Designing an antibody Fv against an HPt domain-containing protein

The target was an HPt domain-containing protein from Palpitomonas bilix.

Target sequence: MAGLIEIDNTLPIVDENQIETLLELDDEDEPEERFIFEAAEMYDESAQQHFGEMERLAVAQAGESEEDMKARLHKFSRSAHAMKGTAGNMGGKRLSKIFEHLQRSGEQAQQERCAHGVVLAKQEHEIFRAALKERMAQL

Starting Fv, with heavy chain (HC) and light chain (LC) each numbered sequentially: VH: EVQLVESGGGLVQPGGSLRLSCAASGFTIGNYWISWVRQAPGKGLEWVSVIRDSGTTYYADSVKGRFTISRHNSKNTLYLQMNSLRAEDTAVYYCARDSFRRSVWGQGTTVTVSS VL: DIVMTQSPSFLSASVGDRVTITCRASQGVSYLSLAWYQQKPGKAPKLLIYAASALASGVPSRFSGSGSGTEFTLTISSLQPEDFATYYCQQKDYDRGLTFGQGTKLEIK

The two are predicted to dock like this:
Amino acid sequence: MAGLIEIDNTLPIVDENQIETLLELDDEDEPEERFIFEAAEMYDESAQQHFGEMERLAVAQAGESEEDMKARLHKFSRSAHAMKGTAGNMGGKRLSKIFEHLQRSGEQAQQERCAHGVVLAKQEHEIFRAALKERMAQL
Amino acid sequence: EVQLVESGGGLVQPGGSLRLSCAASGFTIGNYWISWVRQAPGKGLEWVSVIRDSGTTYYADSVKGRFTISRHNSKNTLYLQMNSLRAEDTAVYYCARDSFRRSVWGQGTTVTVSS
Amino acid sequence: DIVMTQSPSFLSASVGDRVTITCRASQGVSYLSLAWYQQKPGKAPKLLIYAASALASGVPSRFSGSGSGTEFTLTISSLQPEDFATYYCQQKDYDRGLTFGQGTKLEIK
Repeated sequence: MAGLIEIDNTLPIVDENQIETLLELDDEDEPEERFIFEAAEMYDESAQQHFGEMERLAVAQAGESEEDMKARLHKFSRSAHAMKGTAGNMGGKRLSKIFEHLQRSGEQAQQERCAHGVVLAKQEHEIFRAALKERMAQL
Repeated sequence: EVQLVESGGGLVQPGGSLRLSCAASGFTIGNYWISWVRQAPGKGLEWVSVIRDSGTTYYADSVKGRFTISRHNSKNTLYLQMNSLRAEDTAVYYCARDSFRRSVWGQGTTVTVSS
Repeated sequence: DIVMTQSPSFLSASVGDRVTITCRASQGVSYLSLAWYQQKPGKAPKLLIYAASALASGVPSRFSGSGSGTEFTLTISSLQPEDFATYYCQQKDYDRGLTFGQGTKLEIK
């Protein structure tokens, strides 16, 4: 069982520098909700879509050819790549790193690594989202 | 009313220097990212430099080492010091207040670098 | 700096046409940081789309944006005479720059 995805605890759960960017590129003189709340809603929609796809694509198919497995896991890698960017932009640096590993695992057709890693990513997503909510509550 | 007004443009020889100003009204420039963006005659928009709320600055590769962005918060004014000017620096120079949802631009000031 | 490349650079279309302009980034760009601008002759640029797909205030619903990663599109569903302009994409993802595409000039026949 070589090379299961591990969490990099040296990375922040929520990167404050990225949060500052989201707050700075906002219009403080408008009565509308701060941009970070709109961005968080867009994150939630993207996460729901891509986790749904990745969880489905991570399931090995009985009788599946190697070619079909590679195609399936390539699609998995594209969703992982999208989530790497989406998590990073909301300050989810630790989570973004996990999606980087999932992207590579899908590109290399590593079935077990993809299946294990999407579960890990979902767990870290919940941790990130709770931390983000707490940080936004301080606004 | 939010407004940006550029000034300081003119004709200058290659190798010369020029300082542009951008006077802001209706908002505090220190609370926003403020950029310089230029547009050569008949060409597209080219980002030049930005100063963040924190005071951190960034520059396009084409101007790094020659241009310096700065601001004077009590005067609510942004500056662009341009040194070692080249013919390719000829453009209309805009200052712009950056945010995700809003875009506020000045009218521009023209810099011509010609012998 | 990240390079933003638009296609086509020049486009001619009739009133009522559907128009699509593409912006491609040299590296992956967050959709949150992707904007589209309209510039008419003699005027400063006007923001049309933020966060790749969100309409800026006062922008007609015939404008729409989509995309992620390295490829983004601006679509005008039914071209109007006032849509004659040059269109630019911009990314705000790099902490070192706020780069624009080279522009797409749209002529209306």

All structures and binding outcomes here are computed predictions, with no experiments behind them.

A quick pass on HC W33A with HC R102K suggested a loss in predicted binding. In CDR-H1, Trp33 had lain against the target's Thr21, Glu24 and Leu25 and hydrogen-bonded to Glu24, while alanine made no lasting contact. In CDR-H3, Lys102 still touched target Asp27 but lacked arginine's salt bridge to Glu30. Either loss could have mattered.

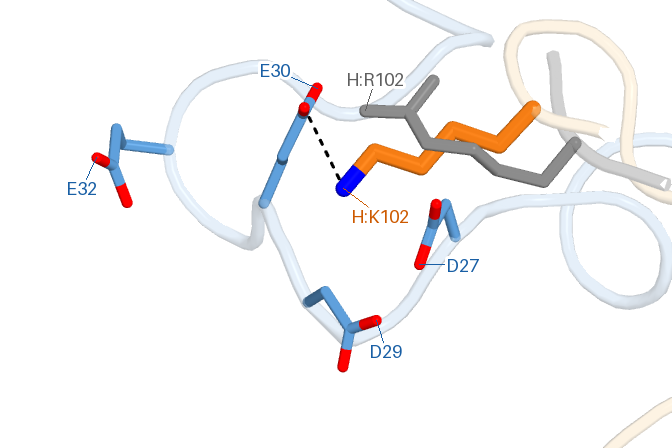
HC R102K near target Asp27 and Glu30, with the old side chain gray, the new one orange and target residues blue. Only one of the repeated predictions is pictured each time, with dashes for its possible hydrogen bonds; the discussion ignores those that don't recur across predictions.

In the variant with HC S99Y and LC D93K, the predicted interaction was greatly weakened, and no reliable binding pose emerged. HC Ser99 had nestled against target Leu25 and Asp26 and hydrogen-bonded to Asp27, whereas LC Asp93 in CDR-L3 had no stable contact. Tyrosine may have crowded the target loop, though the substitutions were not separated.

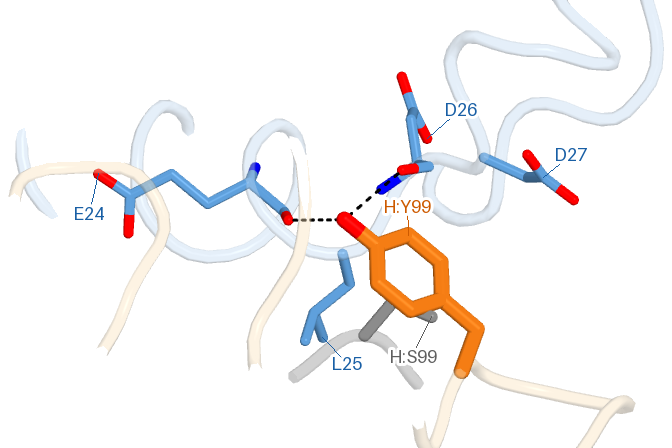
HC S99Y beside target Leu25, Asp26 and Asp27.

HC F100L, compared with the best design so far, still the starting Fv, produced much looser predicted binding. Phe100 in CDR-H3 had rested on a hydrophobic patch of target Leu22, Leu25 and Phe35. Leucine kept the backbone hydrogen bond to Leu25 and still met Phe35, but no longer reached Leu22, and neighboring HC Ser99 lost some packing. The patch seemed to need an aromatic ring's breadth as well as its hydrophobicity.

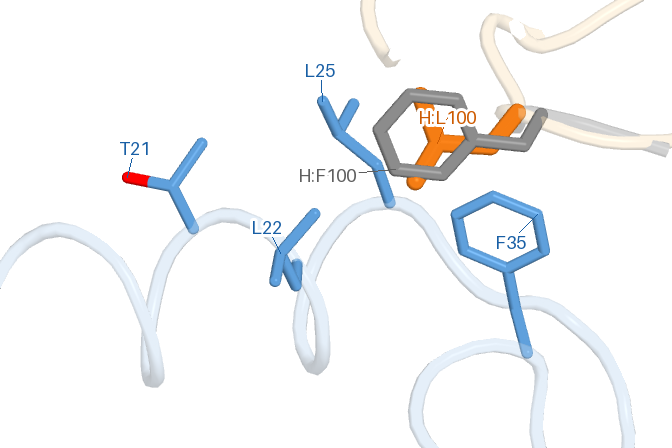
HC F100L among target Leu22, Leu25 and Phe35.

On its own, HC W33N seemed to hurt predicted binding badly, leaving the Fv without a dependable pose. Asparagine can hydrogen-bond but cannot cover target Thr21, Glu24 and Leu25 as tryptophan did. Both replacements at this position pointed to the value of the large ring, though the contacts did not explain why the alanine variant suffered less.

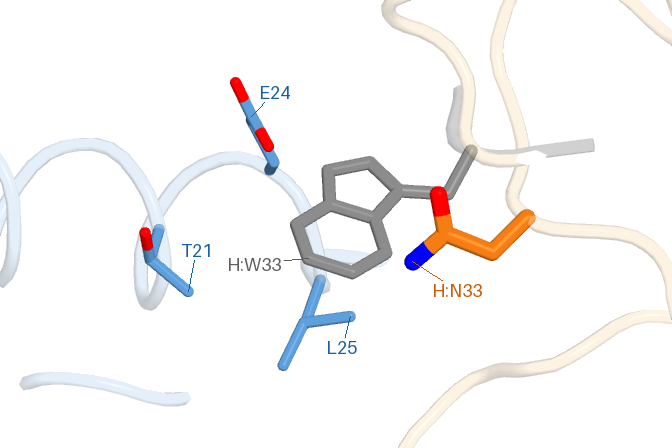
HC W33N near target Thr21, Glu24 and Leu25.

With HC Y32H and HC R52D, the modelled interaction was severely weakened and the pose became uncertain. Tyr32 had hydrogen-bonded to target Asp29, while Arg52 in CDR-H2 had hydrogen-bonded to Thr21 and formed a salt bridge with Glu24. Facing that glutamate with an aspartate plausibly turned attraction into repulsion, but the histidine may have contributed too.

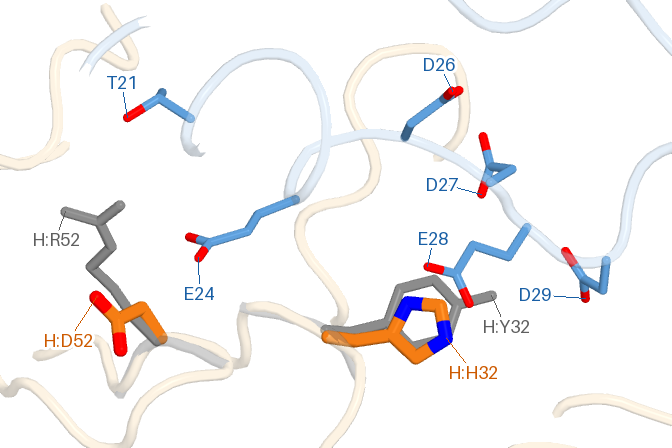
HC Y32H and R52D laid onto the earlier design's pose, near target Thr21, Glu24 and Asp29.

LC S30T produced roughly equivalent predicted binding. Threonine preserved this CDR-L1 position's hydrogen bond to target Asn89 and added contact with Gly85, while some HC salt bridges shifted. Either small hydroxyl side chain apparently served, and serine stayed.

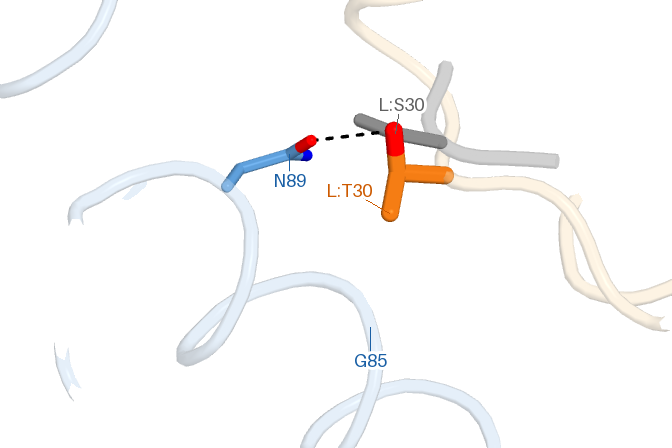
LC S30T beside target Gly85 and Asn89.

HC F100Y appeared to help predicted binding, and this variant became the best design so far. Like phenylalanine, tyrosine covered target Leu22, Leu25 and Phe35 and held the backbone hydrogen bond to Leu25. That fitted the patch's apparent preference for a ring, but the added hydroxyl found no clear partner, so the contacts left the gain unexplained.

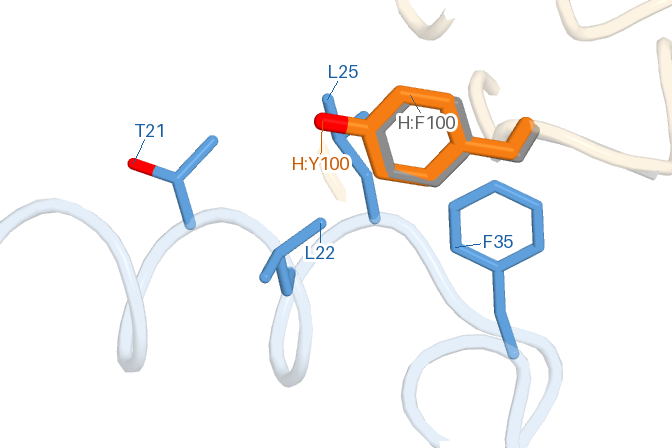
HC F100Y among target Leu22, Leu25 and Phe35.

When LC L32I and LC Y50P were added to the Tyr100 design, the predicted interaction was sharply weakened, with no trustworthy pose. Leu32 had fitted against target Phe35, Ala39, Met42 and Asn89. Tyr50, a framework residue beside CDR-L2, had lain along Phe35 and Glu38 and hydrogen-bonded to the latter. Proline lacks that aromatic surface and hydroxyl and constrains the backbone, while isoleucine branches closer to the backbone than leucine. Either could have spoiled the fit.

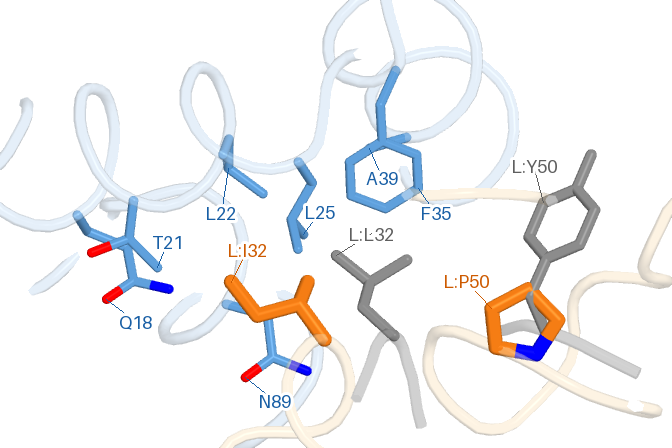
LC L32I and Y50P, with target Phe35, Ala39 and Asn89 among the residues shown.

HC S99K with LC Y50Q gave far looser predicted binding than the best design so far, and no convincing pose. Lysine might seem suited to the acidic loop, but it is much longer than the serine that had sat against target Leu25 and Asp26. Glutamine, meanwhile, removed the LC ring from target Phe35 and Glu38. The pairing hid which mattered more.

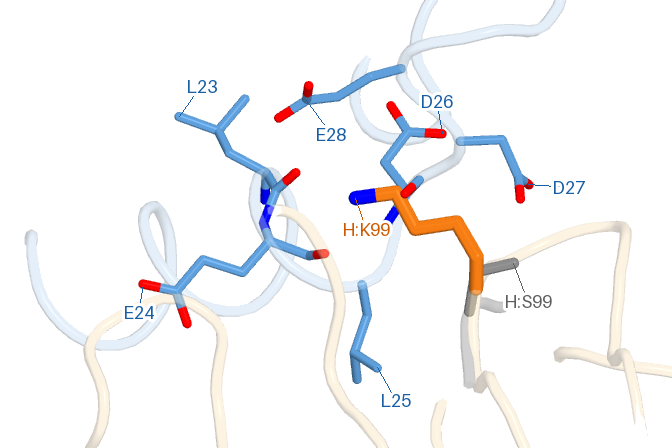
HC S99K laid onto the earlier design's pose, near target Leu25, Asp26 and Asp27.

A pass on HC Y100K with LC Y94R pointed to a steep drop in predicted binding, and the Fv could not be placed reliably. Lysine put a flexible, charged side chain where a ring had covered target Leu22, Leu25 and Phe35. LC Tyr94 in CDR-L3 had only grazed target Thr21. Given the earlier leucine result, losing the HC ring was the likelier cause.

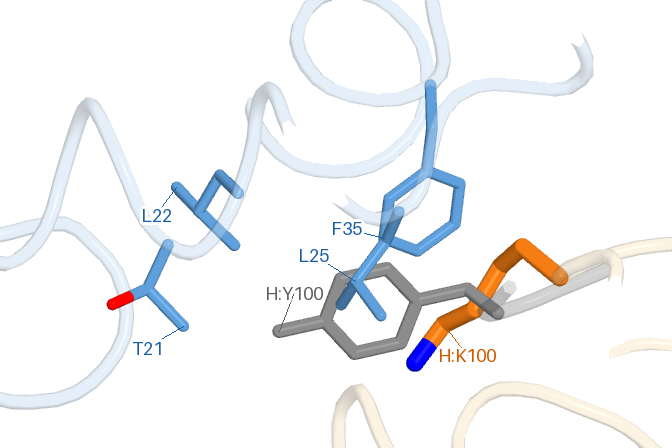
HC Y100K near target Leu22, Leu25 and Phe35.

In the LC S30R and LC Y31N variant, the computed interaction was weakened. Arg30 lay against target Gly88 and Asn89 but lacked serine's hydrogen bond to Asn89. Tyr31, also in CDR-L1, had covered target Met42 and Thr86, whereas asparagine merely brushed Asn89. New HC contacts with target Asp26 and the Glu28 backbone apparently did not compensate.

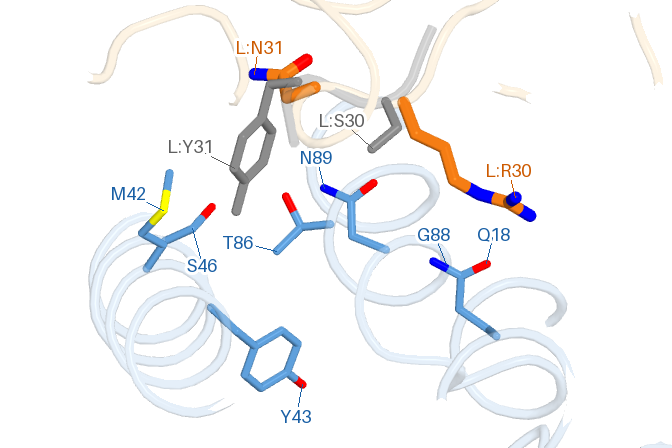
LC S30R and Y31N near target Met42, Thr86, Gly88 and Asn89.

LC S30V with LC Y50F produced much looser predicted binding, with no credible pose. Each substitution removed a hydroxyl that had hydrogen-bonded to the target, Ser30's to Asn89 and Tyr50's to Glu38. Valine is shaped like the tolerated threonine and phenylalanine keeps the ring, which suggested that at least one of those bonds was important.

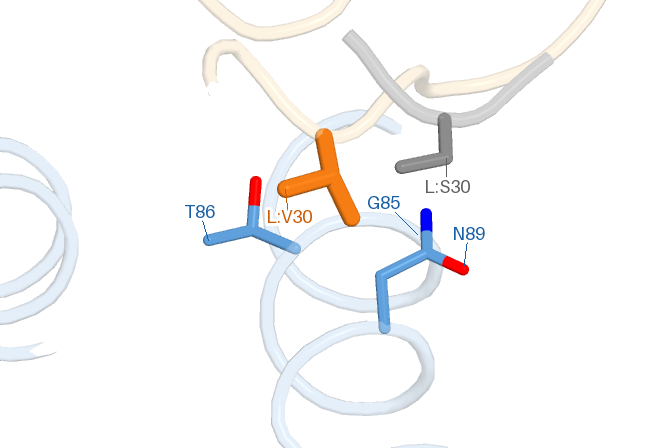
LC S30V near target Gly85, Thr86 and Asn89.

LC Y31V seemed neutral for predicted binding and was not carried forward. Valine gave up tyrosine's packing against target Met42 and Thr86, only skimming Met42 and Asn89. The ring thus looked dispensable, hinting that the S30R and Y31N setback came from the arginine or from asparagine's polarity.

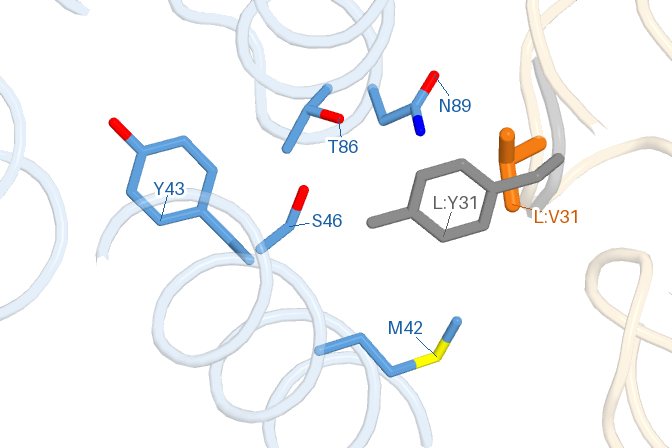
LC Y31V near target Met42, Thr86 and Asn89.

In the variant carrying LC S53W and LC Y94H, the predicted interaction was greatly weakened. Tryptophan in CDR-L2 settled against target Met42, which serine had hardly reached, and histidine touched Thr21 as lightly as tyrosine had. Elsewhere, HC Trp33, Asp53 and Ser99 lost packing against target Thr21, Glu24 and Asp26, respectively. The bulky ring may have nudged the Fv out of position, though the histidine could not be excluded.

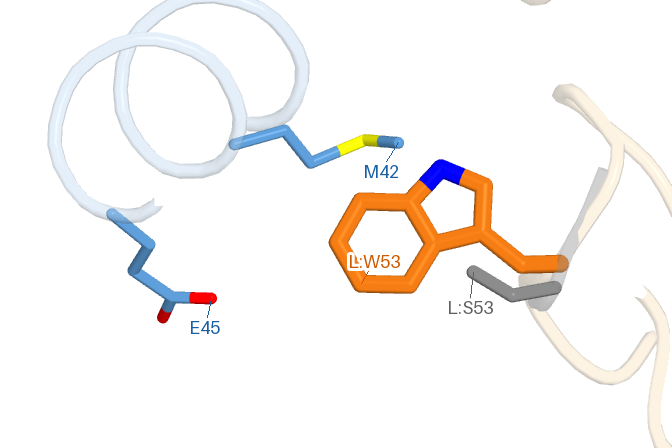
LC S53W beside target Met42 and Glu45.

HC D53V with LC S53R, compared with the best design so far, produced tighter predicted binding, and both were kept. In CDR-H2, valine maintained contact with target Glu24 while removing a negative charge close to it. LC Arg53 lay against target Met42 and formed a salt bridge with Glu45, and HC Arg102 gained one with Glu28. Both substitutions suited an acidic surface, so neither could take sole credit.

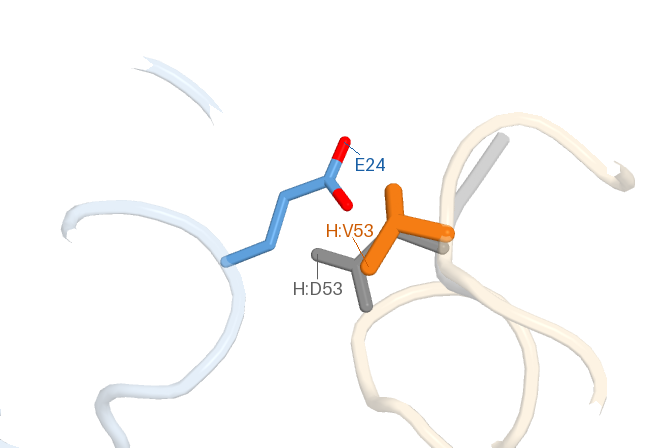
HC D53V beside target Glu24.

The best design overall carried HC D53V, HC F100Y and LC S53R. It was predicted to bind better than the starting Fv, with moderate confidence in its modelled interface.

Final sequence: VH: EVQLVESGGGLVQPGGSLRLSCAASGFTIGNYWISWVRQAPGKGLEWVSVIRVSGTTYYADSVKGRFTISRHNSKNTLYLQMNSLRAEDTAVYYCARDSYRRSVWGQGTTVTVSS VL: DIVMTQSPSFLSASVGDRVTITCRASQGVSYLSLAWYQQKPGKAPKLLIYAARALASGVPSRFSGSGSGTEFTLTISSLQPEDFATYYCQQKDYDRGLTFGQGTKLEIK

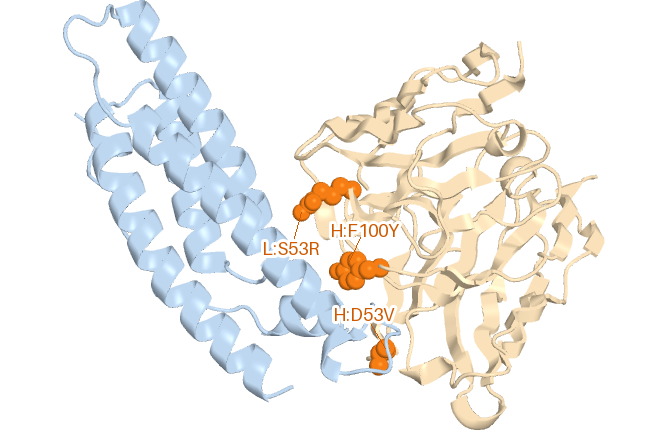
The final complex, with the target pale blue, the binder pale orange and side chains that differ from the start as orange spheres.

For this target, the predictions favored aromatic rings on the hydrophobic surface and positive charges near the surrounding acids. The clearest preferences were tyrosine at HC 100, over target Leu22, Leu25 and Phe35, and tryptophan at HC 33, across Thr21, Glu24 and Leu25. The best design also used HC arginines 52, 97, 101 and 102 against target Glu24, Asp27, Glu28 and Glu38. Neutral valine at HC 53 and arginine at LC 53, reaching target Glu45, were favored as a pair.

On evidence largely from paired substitutions, the predictions also supported serine at HC 99, serine or threonine at LC 30 for target Asn89, leucine at LC 32, and tyrosine at LC 50 for Phe35 and Glu38. LC 31 accepted valine in place of tyrosine. The changes to avoid were replacing the key HC rings with nonaromatic side chains and, more tentatively, placing acids near target Glu24, crowding HC 99, adding tryptophan at LC 53, or stripping the hydroxyls from LC 30 and 50.